The surface this antibody covers is mostly helical, lined with small, greasy alanines and edged by charged and polar side chains. It belongs to a DUF1330 domain-containing protein from Novosphingobium; the sequence used may be only one domain of it.

Target sequence: MTDTPKGYVVAEVDVHDAEGFAAYRAAVPAVIAQFGGRYVVRGGAITGVEGGAPTGRIVIVEFPSKAQAEAFVNSAEYAPVAAIRQRTSSSRLFVVEGVEG
Starting antibody, heavy and light variable domains: VH: EVQLLESGGGLVQPGGSLRLSCAASGFTFSEFKFSWVRQAPGKGLEWVSTILPDGSLKYDAESVKGRFTISRDNSKNTLYLQMNSLRAEDTAVYYCAKQGVGSDDDDEDDKEHPWGQGTLVTVSS VL: QSALTQPRSVSGSPGQSVTISCTGTRSIVGILNLASWYQQHPGKAPKVIIYDATKRASGVPDRFSGSKSGNTASLTISGLQAEDEADYYCSAYKFLKMLFGGGTKVTVL

Folding the sequences together gives this model.
């Protein structure tokens, strides 16, 4: 028996305005939680193994489904918070579906 | 020692104004969002307003929207609440509260969520 | 009306355990993942005792524990002591808005 596969927001974030990025860090957890998200990686230490390690911090947020992760990234609540990230960092951000449980 | 200290409360007539201040020490003020929370005599806690670390976004409770303005001065480690058009139902002890940013688990400053001791605002005719 | 529902009071004898529930009034996935619990003694400011649903604040005894299941957060006080008699509030965030429960009076018999 399997539940709906989880959805993951994966981000590589190269911060260039640390003071401004603090506002993003302060605002985004509540929006994530509102959409049922849970941090599984939040800027943890990175060990490069092959192909070059990311230069920025890595963030991975788990949601109850890919649809819920998409709802988060497209939400009216996230939009002004996303703008803070966009002006304070260079980032890649995408949603990926996990395996069935 | 992490501390928050509110000031500026007092007795004011309906329609009047007050400005509350909250002085912070013992942590990097500019990293955190702050809220004002009030408590009317004998009542529970009621959120008033929240402001992000750089002031870029702020959000007010519907009951105070348009009348109260939260602000901060990061160079002075101080949070403010400008209260205009005061009403009897605004009578309360006003607390400032440091909110966590949800950073990595080992950030010691994020583990402390102090509230000040409060400042009393009484709106009475 | 509070968006978070708590019982008005709970009581227990010294050494017993009490549990306070905090339930959201709307079906919102994850709202309580960032729940906080505050203790307030009469005439004093609230003090955070649990944050992020399960983490104890600095200096809080381990007899205080937080948990979350579905749309309900719970605070458990084990080994109840006289100084635990206070009002307890839960809170959660919806964007920048803080939501508070109505508070629960804990009485130590």
């Amino acid at each position: 028996m399997t539940d709906t596969p989880k959805g993951y927001v994966v981000a590589e974030v190269d911060v260039h305005d640390a003071e401004g990025f603090a506002a993003y860090r302060a605002a985004v957890p509540a929006v994530i939680a509102q959409f049922g998200g849970r941090y599984v990686v939040r800027g943890g230490a990175i060990t490069g193994v092959e192909g070059g390690a990311p230069t920025g911090r890595i963030v991975i947020v788990e949601f109850p489904s890919k649809a819920q992760a998409e709802a988060f990234v497209n939400s009216a609540e996230y939009a002004p918070v996303a703008a803070i990230r966009q002006r304070t960092s260079s980032s890649r951000l995408f949603v990926v579906e996990g395996v069935e449980g | 020692e992490v501390q928050l200290l509110e000031s500026g409360g007092g007795l004011v007539q309906p329609g009047g104004s007050l400005r509350l201040s909250c002085a912070a020490s013992g942590f990097t003020f500019s990293e955190f969002k702050f809220s004002w929370v009030r408590q009317a005599p004998g009542k529970g806690l009621e959120w008033v307003s929240t402001i992000l670390p750089d002031g870029s976004l702020k959000y007010d409770a519907e009951s105070v929207k348009g009348r109260f303005t939260i602000s901060r001065d990061n160079s002075k480690n101080t949070l403010y609440l400008q209260m205009n058009s005061l009403r009897a139902e605004d009578t309360a002890v006003y607390y400032c509260a440091k909110q966590g940013v949800g950073s990595d688990d080992d950030d010691e400053d994020d583990k402390e969520h102090p509230w000040g001791q409060g400042t009393l605002v009484t709106v009475s005719s | 009306q509070s968006a978070l529902t708590q019982p008005r009071s709970v009581s227990g004898s010294p050494g017993q355990s009490v549990t306070i529930s905090c339930t959201g009034t709307r079906s919102i996935v994850g709202i309580l993942n960032l729940a906080s619990w505050y203790q307030q003694h009469p005439g004093k400011a609230p003090k955070v005792i649990i944050y992020d649903a399960t983490k104890r604040a600095s200096g809080v005894p381990d007899r205080f524990s937080g948990s979350k299941s579905g749309n309900t957060a719970s605070l458990t006080i084990s080994g109840l002591q006289a100084e635990d008699e206070a009002d307890y509030y839960c809170s959660a965030y919806k964007f920048l808005k803080m939501l508070f429960g109505g508070g629960t009076k804990v009485t130590v018999l």

Residues are numbered sequentially along each chain, not by an antibody scheme. H: and L: mark the antibody's heavy and light chains; residues without a prefix belong to the target.

The core of the site is A22, A23, A26, A27, P29, A30 and A33. Around it lie R25, Q34, R42, E77, P80, V81, I84 and R87. At the start, H:L52 and H:P53 in CDR-H2 pack on the alanines, H:K33 in CDR-H1 meets A26, and the backbones of H:V101 and H:G102 in CDR-H3 hydrogen-bond to R42. On the light chain, L:L34 in CDR-L1 sits on P29 and A33, while L:F95 in CDR-L3 packs on V31 and V81.

Every structure and every outcome here is calculated; nothing has been measured in a laboratory. The starting design is the first incumbent, and a variant takes its place only if it is predicted to do better.

What happens when two heavy-chain loops change together, with H:K33L in CDR-H1 + H:V101I in CDR-H3?

Prediction: the modelled interface improves, and this variant becomes the incumbent. H:K33 packs on A26 and its side chain hydrogen-bonds to that residue's backbone; H:L33 keeps only the packing. H:V101 touches R25 and A26 and has a backbone hydrogen bond to R42, whereas H:I101 packs on P29 and A30. L:F95 also gains E77, and L:L96 gains A27. Greasier side chains probably suit this alanine-rich surface, though the pair shares the credit.

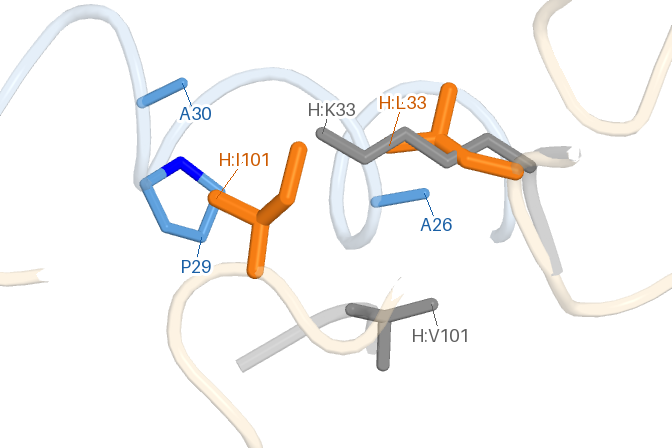
H:K33L + H:V101I near A26, P29 and A30, with the old binder laid onto the new pose; old side chains are gray, new ones orange and target residues blue. The close-ups each come from a single predicted structure, whose polar contacts are dashed; the text follows the consensus of the predictions, so the two can differ.

Can the glycine in CDR-H3 become a proline, H:G102P?

Prediction: the modelled interface deteriorates, so the incumbent stays. The backbone hydrogen bond from position 102 to R42 survives, and H:P102 adds packing on P29. Its neighbour H:I101, however, trades P29 and A30 for A26. The extra bulk may be what displaces that neighbour.

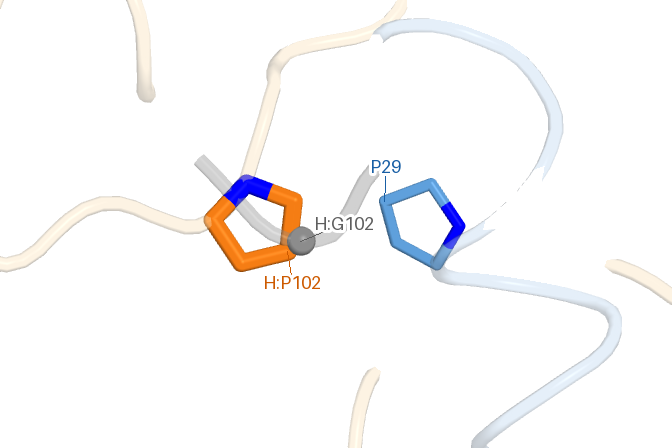
H:G102P beside P29.

How much does the valine in CDR-L1 matter, if L:V29G removes its side chain?

Prediction: the modelled interface is essentially unchanged, and the incumbent is kept. L:V29 packs on F35 and G36, while L:G29 has no steady contact with the target. H:L57 also loses P80, and L:F95 loses E77 and its backbone hydrogen bond to Q34. The contacts alone don't explain why so many losses cost so little.

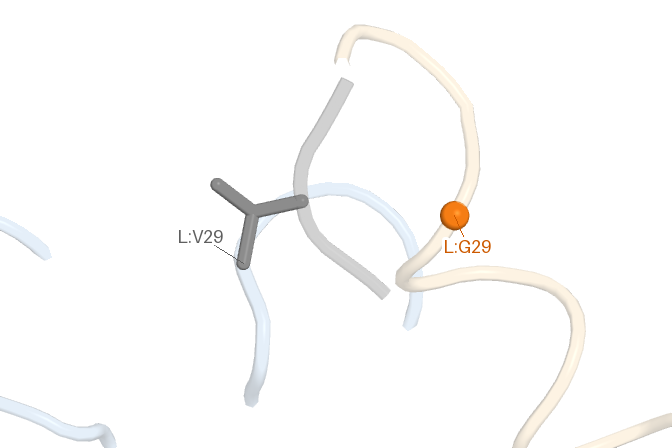
L:V29G, with the old binder laid onto the new pose and no target residue close enough to draw.

What if a leucine in CDR-L1 takes on a negative charge, L:L34E?

Prediction: the modelled interface deteriorates sharply, and the incumbent remains. L:L34 packs on P29 and A33; with L:E34, the model no longer settles on a trustworthy placement. A likely reason is that a charged side chain is a poor match for this greasy patch.

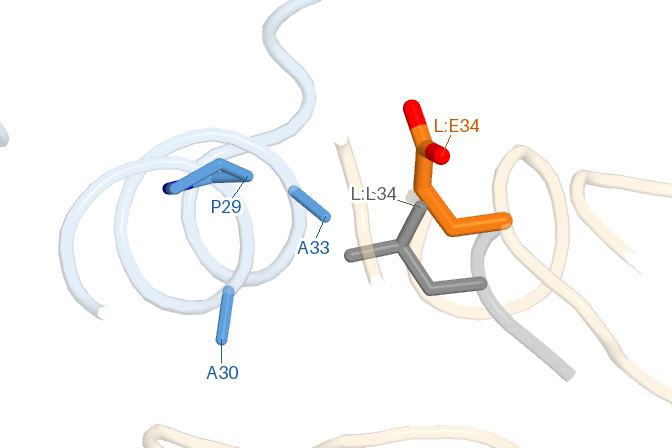
L:L34E near P29, A30 and A33.

Is there room for a large aromatic ring in CDR-H2, H:L52W?

Prediction: no; the modelled interface deteriorates by a wide margin and the incumbent holds. H:L52 packs on A23 and A27, and the model finds no reliable pose for H:W52. Tryptophan is probably too big for a spot that leucine fills.

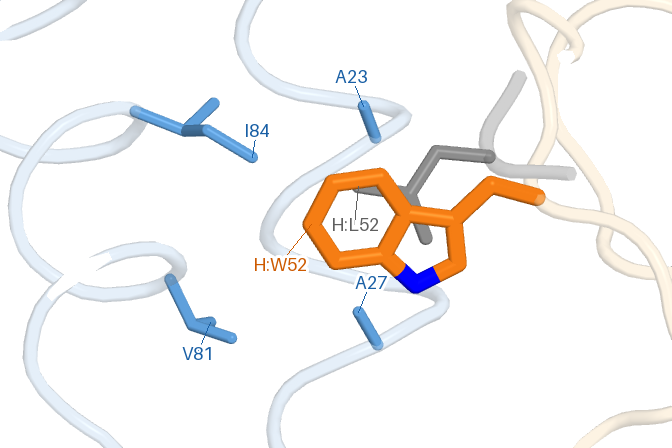
H:L52W near A23, A27, V81 and I84.

Four mutations now arrive at once: H:L33T in CDR-H1 + H:L57Q in CDR-H2 + L:N33S in CDR-L1 + L:L96V in CDR-L3. How does the set fare?

Prediction: the modelled interface deteriorates greatly, leaving the incumbent in place. Beforehand, H:L33 packs on A26, H:L57 on P80 and L:L96 on A27, while L:N33 only grazes A33 and G37. Afterwards the binding pose is too uncertain to assign contacts. Trimming or polarising three greasy leucines may be the common thread, but no single mutation can be blamed.

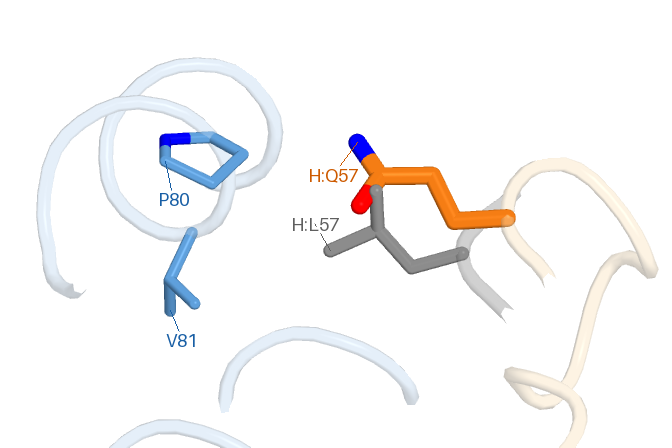
H:L57Q near P80 and V81, with the variant laid onto the earlier design's pose.

Would a small polar residue serve in CDR-L1, L:I31S?

Prediction: the modelled interface improves, and L:S31 joins the incumbent. L:I31 makes only light contact with A33. L:S31 forms a backbone-to-backbone hydrogen bond with A33 and another hydrogen bond to Q34, although L:L34 loses its packing on P29. Serine's polarity plausibly suits the polar Q34 better than isoleucine does.

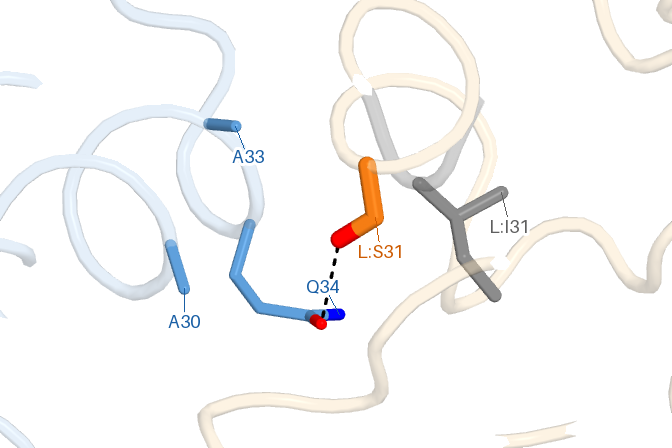
L:I31S near A30, A33 and Q34.

What follows from reworking two heavy-chain loops with H:S56G + H:L57I in CDR-H2 + H:G102F + H:D104N in CDR-H3?

Prediction: the modelled interface deteriorates severely; the incumbent is retained. H:I57 still packs on P80, and H:N104 stays loosely near R25 and R42, as H:D104 does. H:G56 loses the slight touch that H:S56 has with I84 and R87. H:F102 gives up the backbone hydrogen bond to R42 for packing on A26 and P29. Bulk at position 102 is one suspect among four mutations.

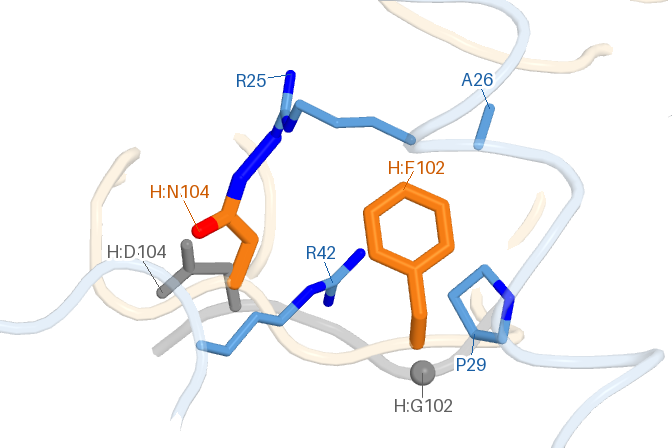
H:G102F + H:D104N near R25, A26, P29 and R42.

Can the light chain take L:S31F in CDR-L1 + L:F95I in CDR-L3?

Prediction: the modelled interface deteriorates heavily, and the incumbent survives. L:S31's hydrogen bonds to A33 and Q34 vanish, and L:F31 finds no steady partner. L:I95 keeps the backbone hydrogen bond to Q34 and packing on Q34 and E77, but swaps F35 for V31; L:L34 gains A30. Phenylalanine's side chain cannot hydrogen-bond as serine's can, which may contribute.

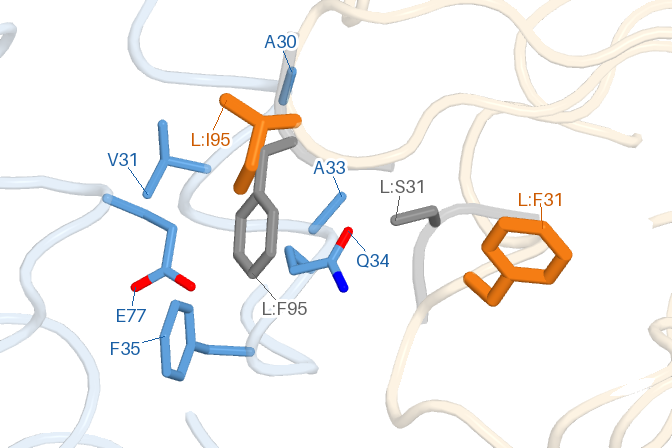
L:S31F + L:F95I near A30, V31, A33, Q34, F35 and E77.

How does the design respond to H:L33M in CDR-H1 + H:D54P + H:G55E in CDR-H2 + L:S31I in CDR-L1?

Prediction: the modelled interface deteriorates by a large step, and the incumbent stands. H:D54 packs on A23 and forms a salt bridge with R87; H:P54 merely brushes E19. H:M33 touches A26 more weakly than H:L33, L:I31 loses the serine's hydrogen bonds, and position H:55 has no steady contact either way. H:P53 gains A22, but H:L57 loses P80 and L:F95 its backbone bond to Q34. Losing the negative charge opposite R87 is a plausible part of the cost.

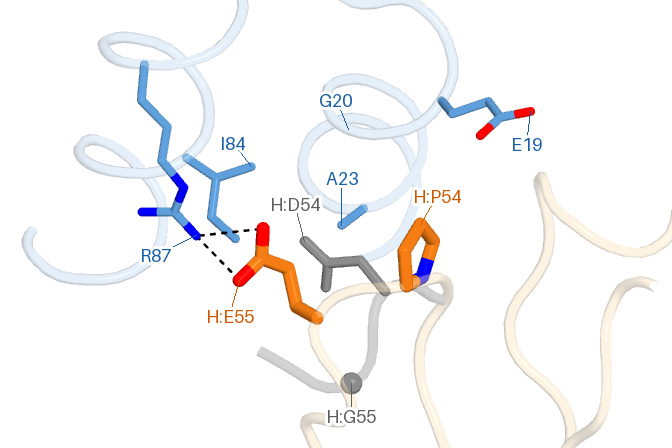
H:D54P + H:G55E near E19, G20, A23, I84 and R87.

Do longer or neutral polar side chains help, with H:S103Q in CDR-H3 + L:K94Q in CDR-L3?

Prediction: the modelled interface stays level, so the incumbent is not replaced. H:S103 grazes R42, whereas the side chain of H:Q103 hydrogen-bonds to the backbone of R25, and H:D104 gains packing on R42. L:Q94 brushes Q34 just as L:K94 does. Why the added contacts bring no predicted gain is unclear.

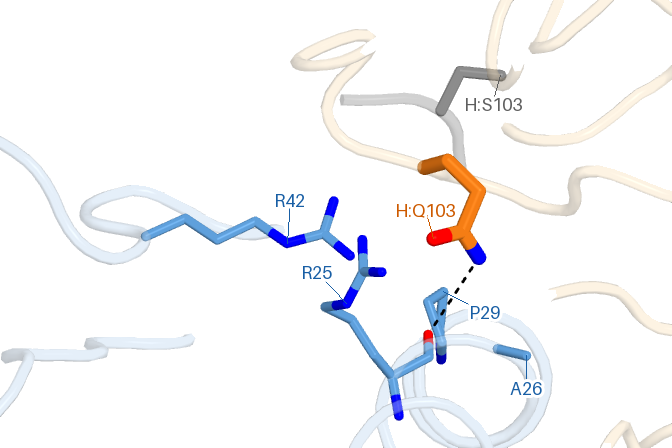
H:S103Q near R25, A26, P29 and R42.

What does CDR-L3 make of L:F95Y + L:L96V?

Prediction: the modelled interface deteriorates markedly, and the incumbent carries on. L:Y95 keeps the backbone hydrogen bond to Q34 but moves its packing from Q34, F35 and E77 to V31 and V81. L:L96 packs on A27 and A30; L:V96 only skims A27. H:P53 gains A22. Valine is smaller than leucine and may fall short here, though the two mutations cannot be separated.

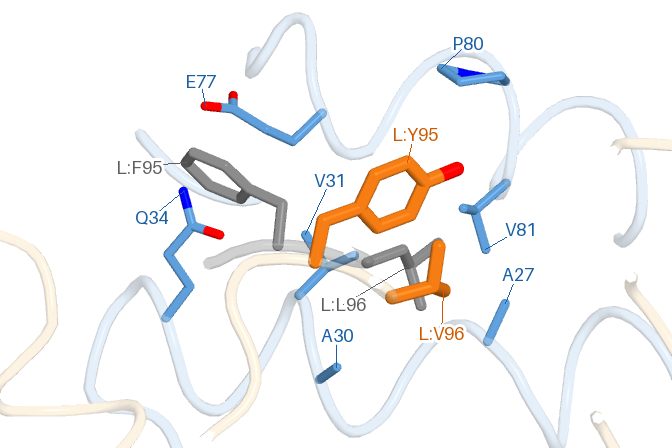
L:F95Y + L:L96V near A27, A30, V31, Q34, E77, P80 and V81.

Could a different greasy residue and a longer acid work, as H:P53V in CDR-H2 + H:D104E in CDR-H3?

Prediction: the modelled interface deteriorates strongly; the incumbent is unchanged. H:E104 packs on R25 and R42 and forms salt bridges with R42 and R57, where H:D104 has only light contact with R25 and R42. Meanwhile H:V53 keeps A23 but loses A26, and H:D54 loses its packing on A23. The weakened alanine contacts may outweigh the new charge pairing, but the contacts don't settle it.

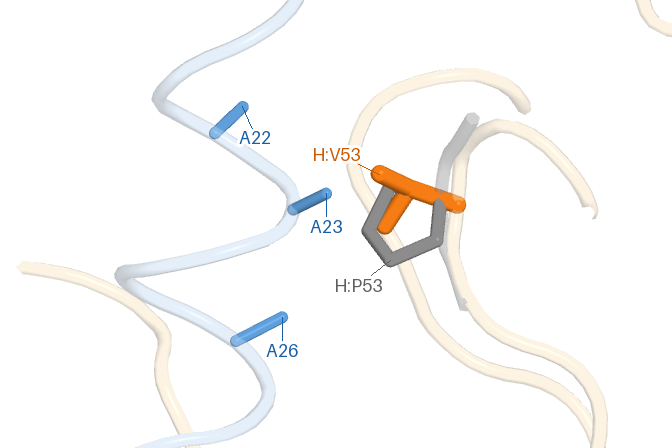
H:P53V near A22, A23 and A26.

What becomes of H:L33K in CDR-H1 + H:D54N in CDR-H2 + H:G102V in CDR-H3 + L:F95W in CDR-L3?

Prediction: the modelled interface deteriorates substantially, and the incumbent persists. H:K33 regains the side-chain hydrogen bond to A26's backbone and still packs there. H:N54 holds A23 but loses the salt bridge with R87, and H:V102 loses the backbone bond to R42. L:W95 keeps its backbone bond to Q34 and packing on Q34 and E77, without F35. H:P53, H:L57 and L:L34 gain A22, I84 and P29 respectively, while H:I101 loses A30. Neutral asparagine cannot replace aspartate's charge, one possible factor of several.

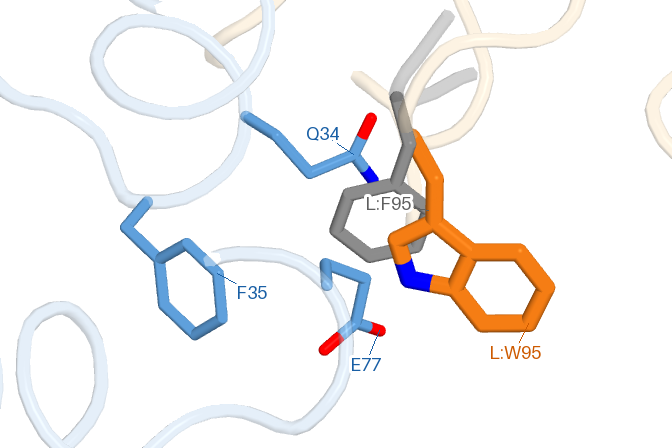
L:F95W near Q34, F35 and E77.

Can the light chain give up some size and a hydroxyl, through L:L34A in CDR-L1 + L:Y93F in CDR-L3?

Prediction: the modelled interface deteriorates dramatically, and the incumbent keeps its place. L:A34 barely reaches A33, on which L:L34 packs, and L:F93 loses its light touch on Q34. H:P53 gains A22, H:D104 a salt bridge with R42, and L:N33 a side-chain hydrogen bond to A33's backbone. Against that, H:L57 loses P80, and the backbone bonds from H:G102 to R42 and from L:F95 to Q34 disappear. Alanine is probably too small at position 34.

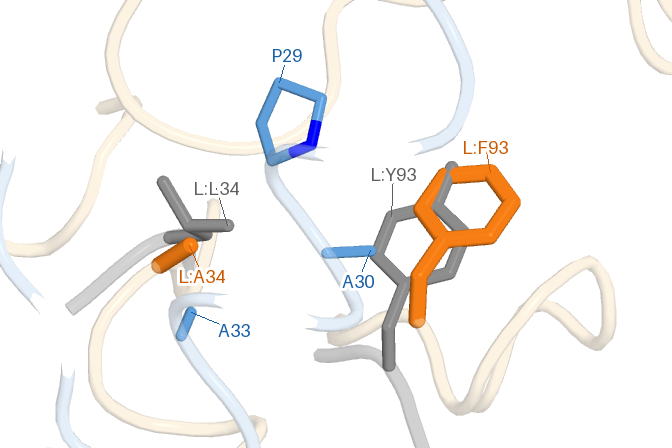
L:L34A + L:Y93F near P29, A30 and A33.

Does one acid substitute for another in CDR-H3, H:D105E?

Prediction: the modelled interface holds steady, and the incumbent stays as it is. Neither H:D105 nor H:E105 makes steady contact with the target. The charge is the same and the side chain only slightly longer, which fits the flat result.

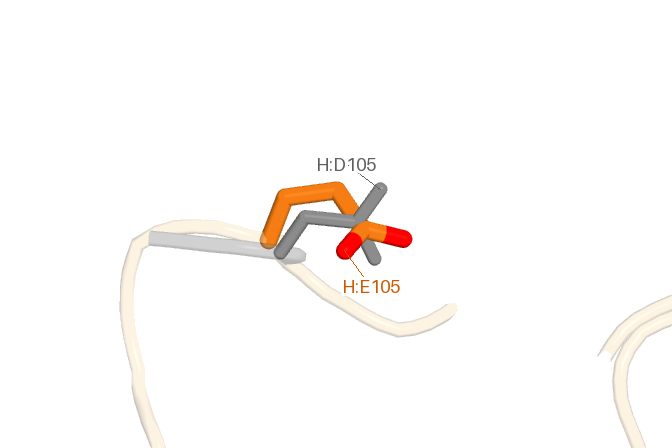
H:D105E, with no target residue close enough to draw.

Does H:G102P in CDR-H3 behave differently now that L:S31 is in the background?

Prediction: the modelled interface deteriorates again, and the incumbent is kept. H:P102 retains the backbone hydrogen bond to R42, but H:I101 loses its packing on A30. As before, proline's added bulk may disturb its neighbour.

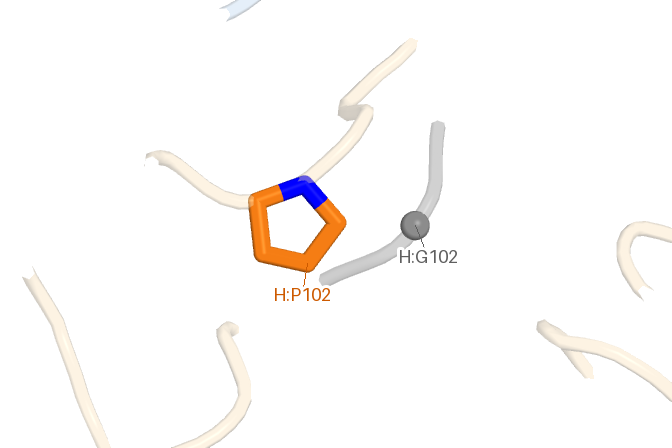
H:G102P, with the old binder laid onto the new pose and no target residue close enough to draw.

What about H:E31R in CDR-H1 + H:D105E + H:H113Q in CDR-H3 + L:F95S in CDR-L3?

Prediction: the modelled interface improves, and this variant becomes the incumbent. L:S95 keeps the backbone hydrogen bond to Q34 and packing on E77 but drops Q34 and F35 as packing partners; L:L34 regains P29. H:E31 lightly touches A22 and A26, while H:R31 sits near the like-charged R25, hardly an obvious benefit. Positions H:105 and H:113 have no steady contact before or after. H:D105E is neutral on its own, so the gain probably lies elsewhere, but the contacts don't show where.

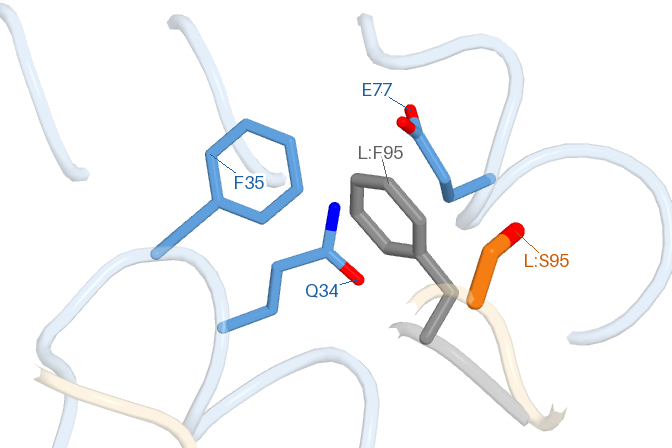
L:F95S near Q34, F35 and E77.

That variant is the best design overall, and its modelled interface is far better than the starting one. It carries H:E31R + H:K33L + H:V101I + H:D105E + H:H113Q + L:I31S + L:F95S.

Final antibody, heavy and light variable domains: VH: EVQLLESGGGLVQPGGSLRLSCAASGFTFSRFLFSWVRQAPGKGLEWVSTILPDGSLKYDAESVKGRFTISRDNSKNTLYLQMNSLRAEDTAVYYCAKQGIGSDEDDEDDKEQPWGQGTLVTVSS VL: QSALTQPRSVSGSPGQSVTISCTGTRSIVGSLNLASWYQQHPGKAPKVIIYDATKRASGVPDRFSGSKSGNTASLTISGLQAEDEADYYCSAYKSLKMLFGGGTKVTVL

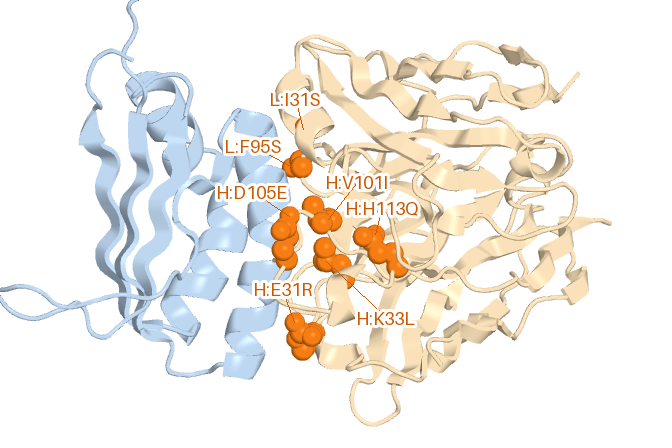
The whole final complex, with the target pale blue, the binder pale orange and the side chains that differ from the start shown as orange spheres.

What does this target want from a binder? The predictions favor medium-sized greasy side chains over the alanine-rich helices. The clearest evidence is at H:52 and L:34, both leucine: tryptophan at the first and glutamate at the second each fail badly alone. Leucine at H:33 and L:96, isoleucine at H:101 and proline at H:53 also look suitable, but their evidence comes from combined mutations.

Around the rim, polarity and charge seem to matter more. Serine at L:31 suits the area near A33 and Q34, an improvement seen in isolation. Aspartate at H:54 can pair with R87, and both variants that replace it do worse, though always alongside other changes. Glycine is the safest choice at H:102: proline alone is worse twice, and the variants with phenylalanine or valine there also decline.

Some positions are forgiving. L:29 tolerates glycine, and H:105 accepts either acid. L:95 remains open: serine appears in the best design, while isoleucine, tyrosine and tryptophan appear only in declining combinations. The predictions advise against oversized or charged residues in the greasy centre, bulk at H:102, and counting contacts as proof of improvement, since several variants gain new ones and still fare worse.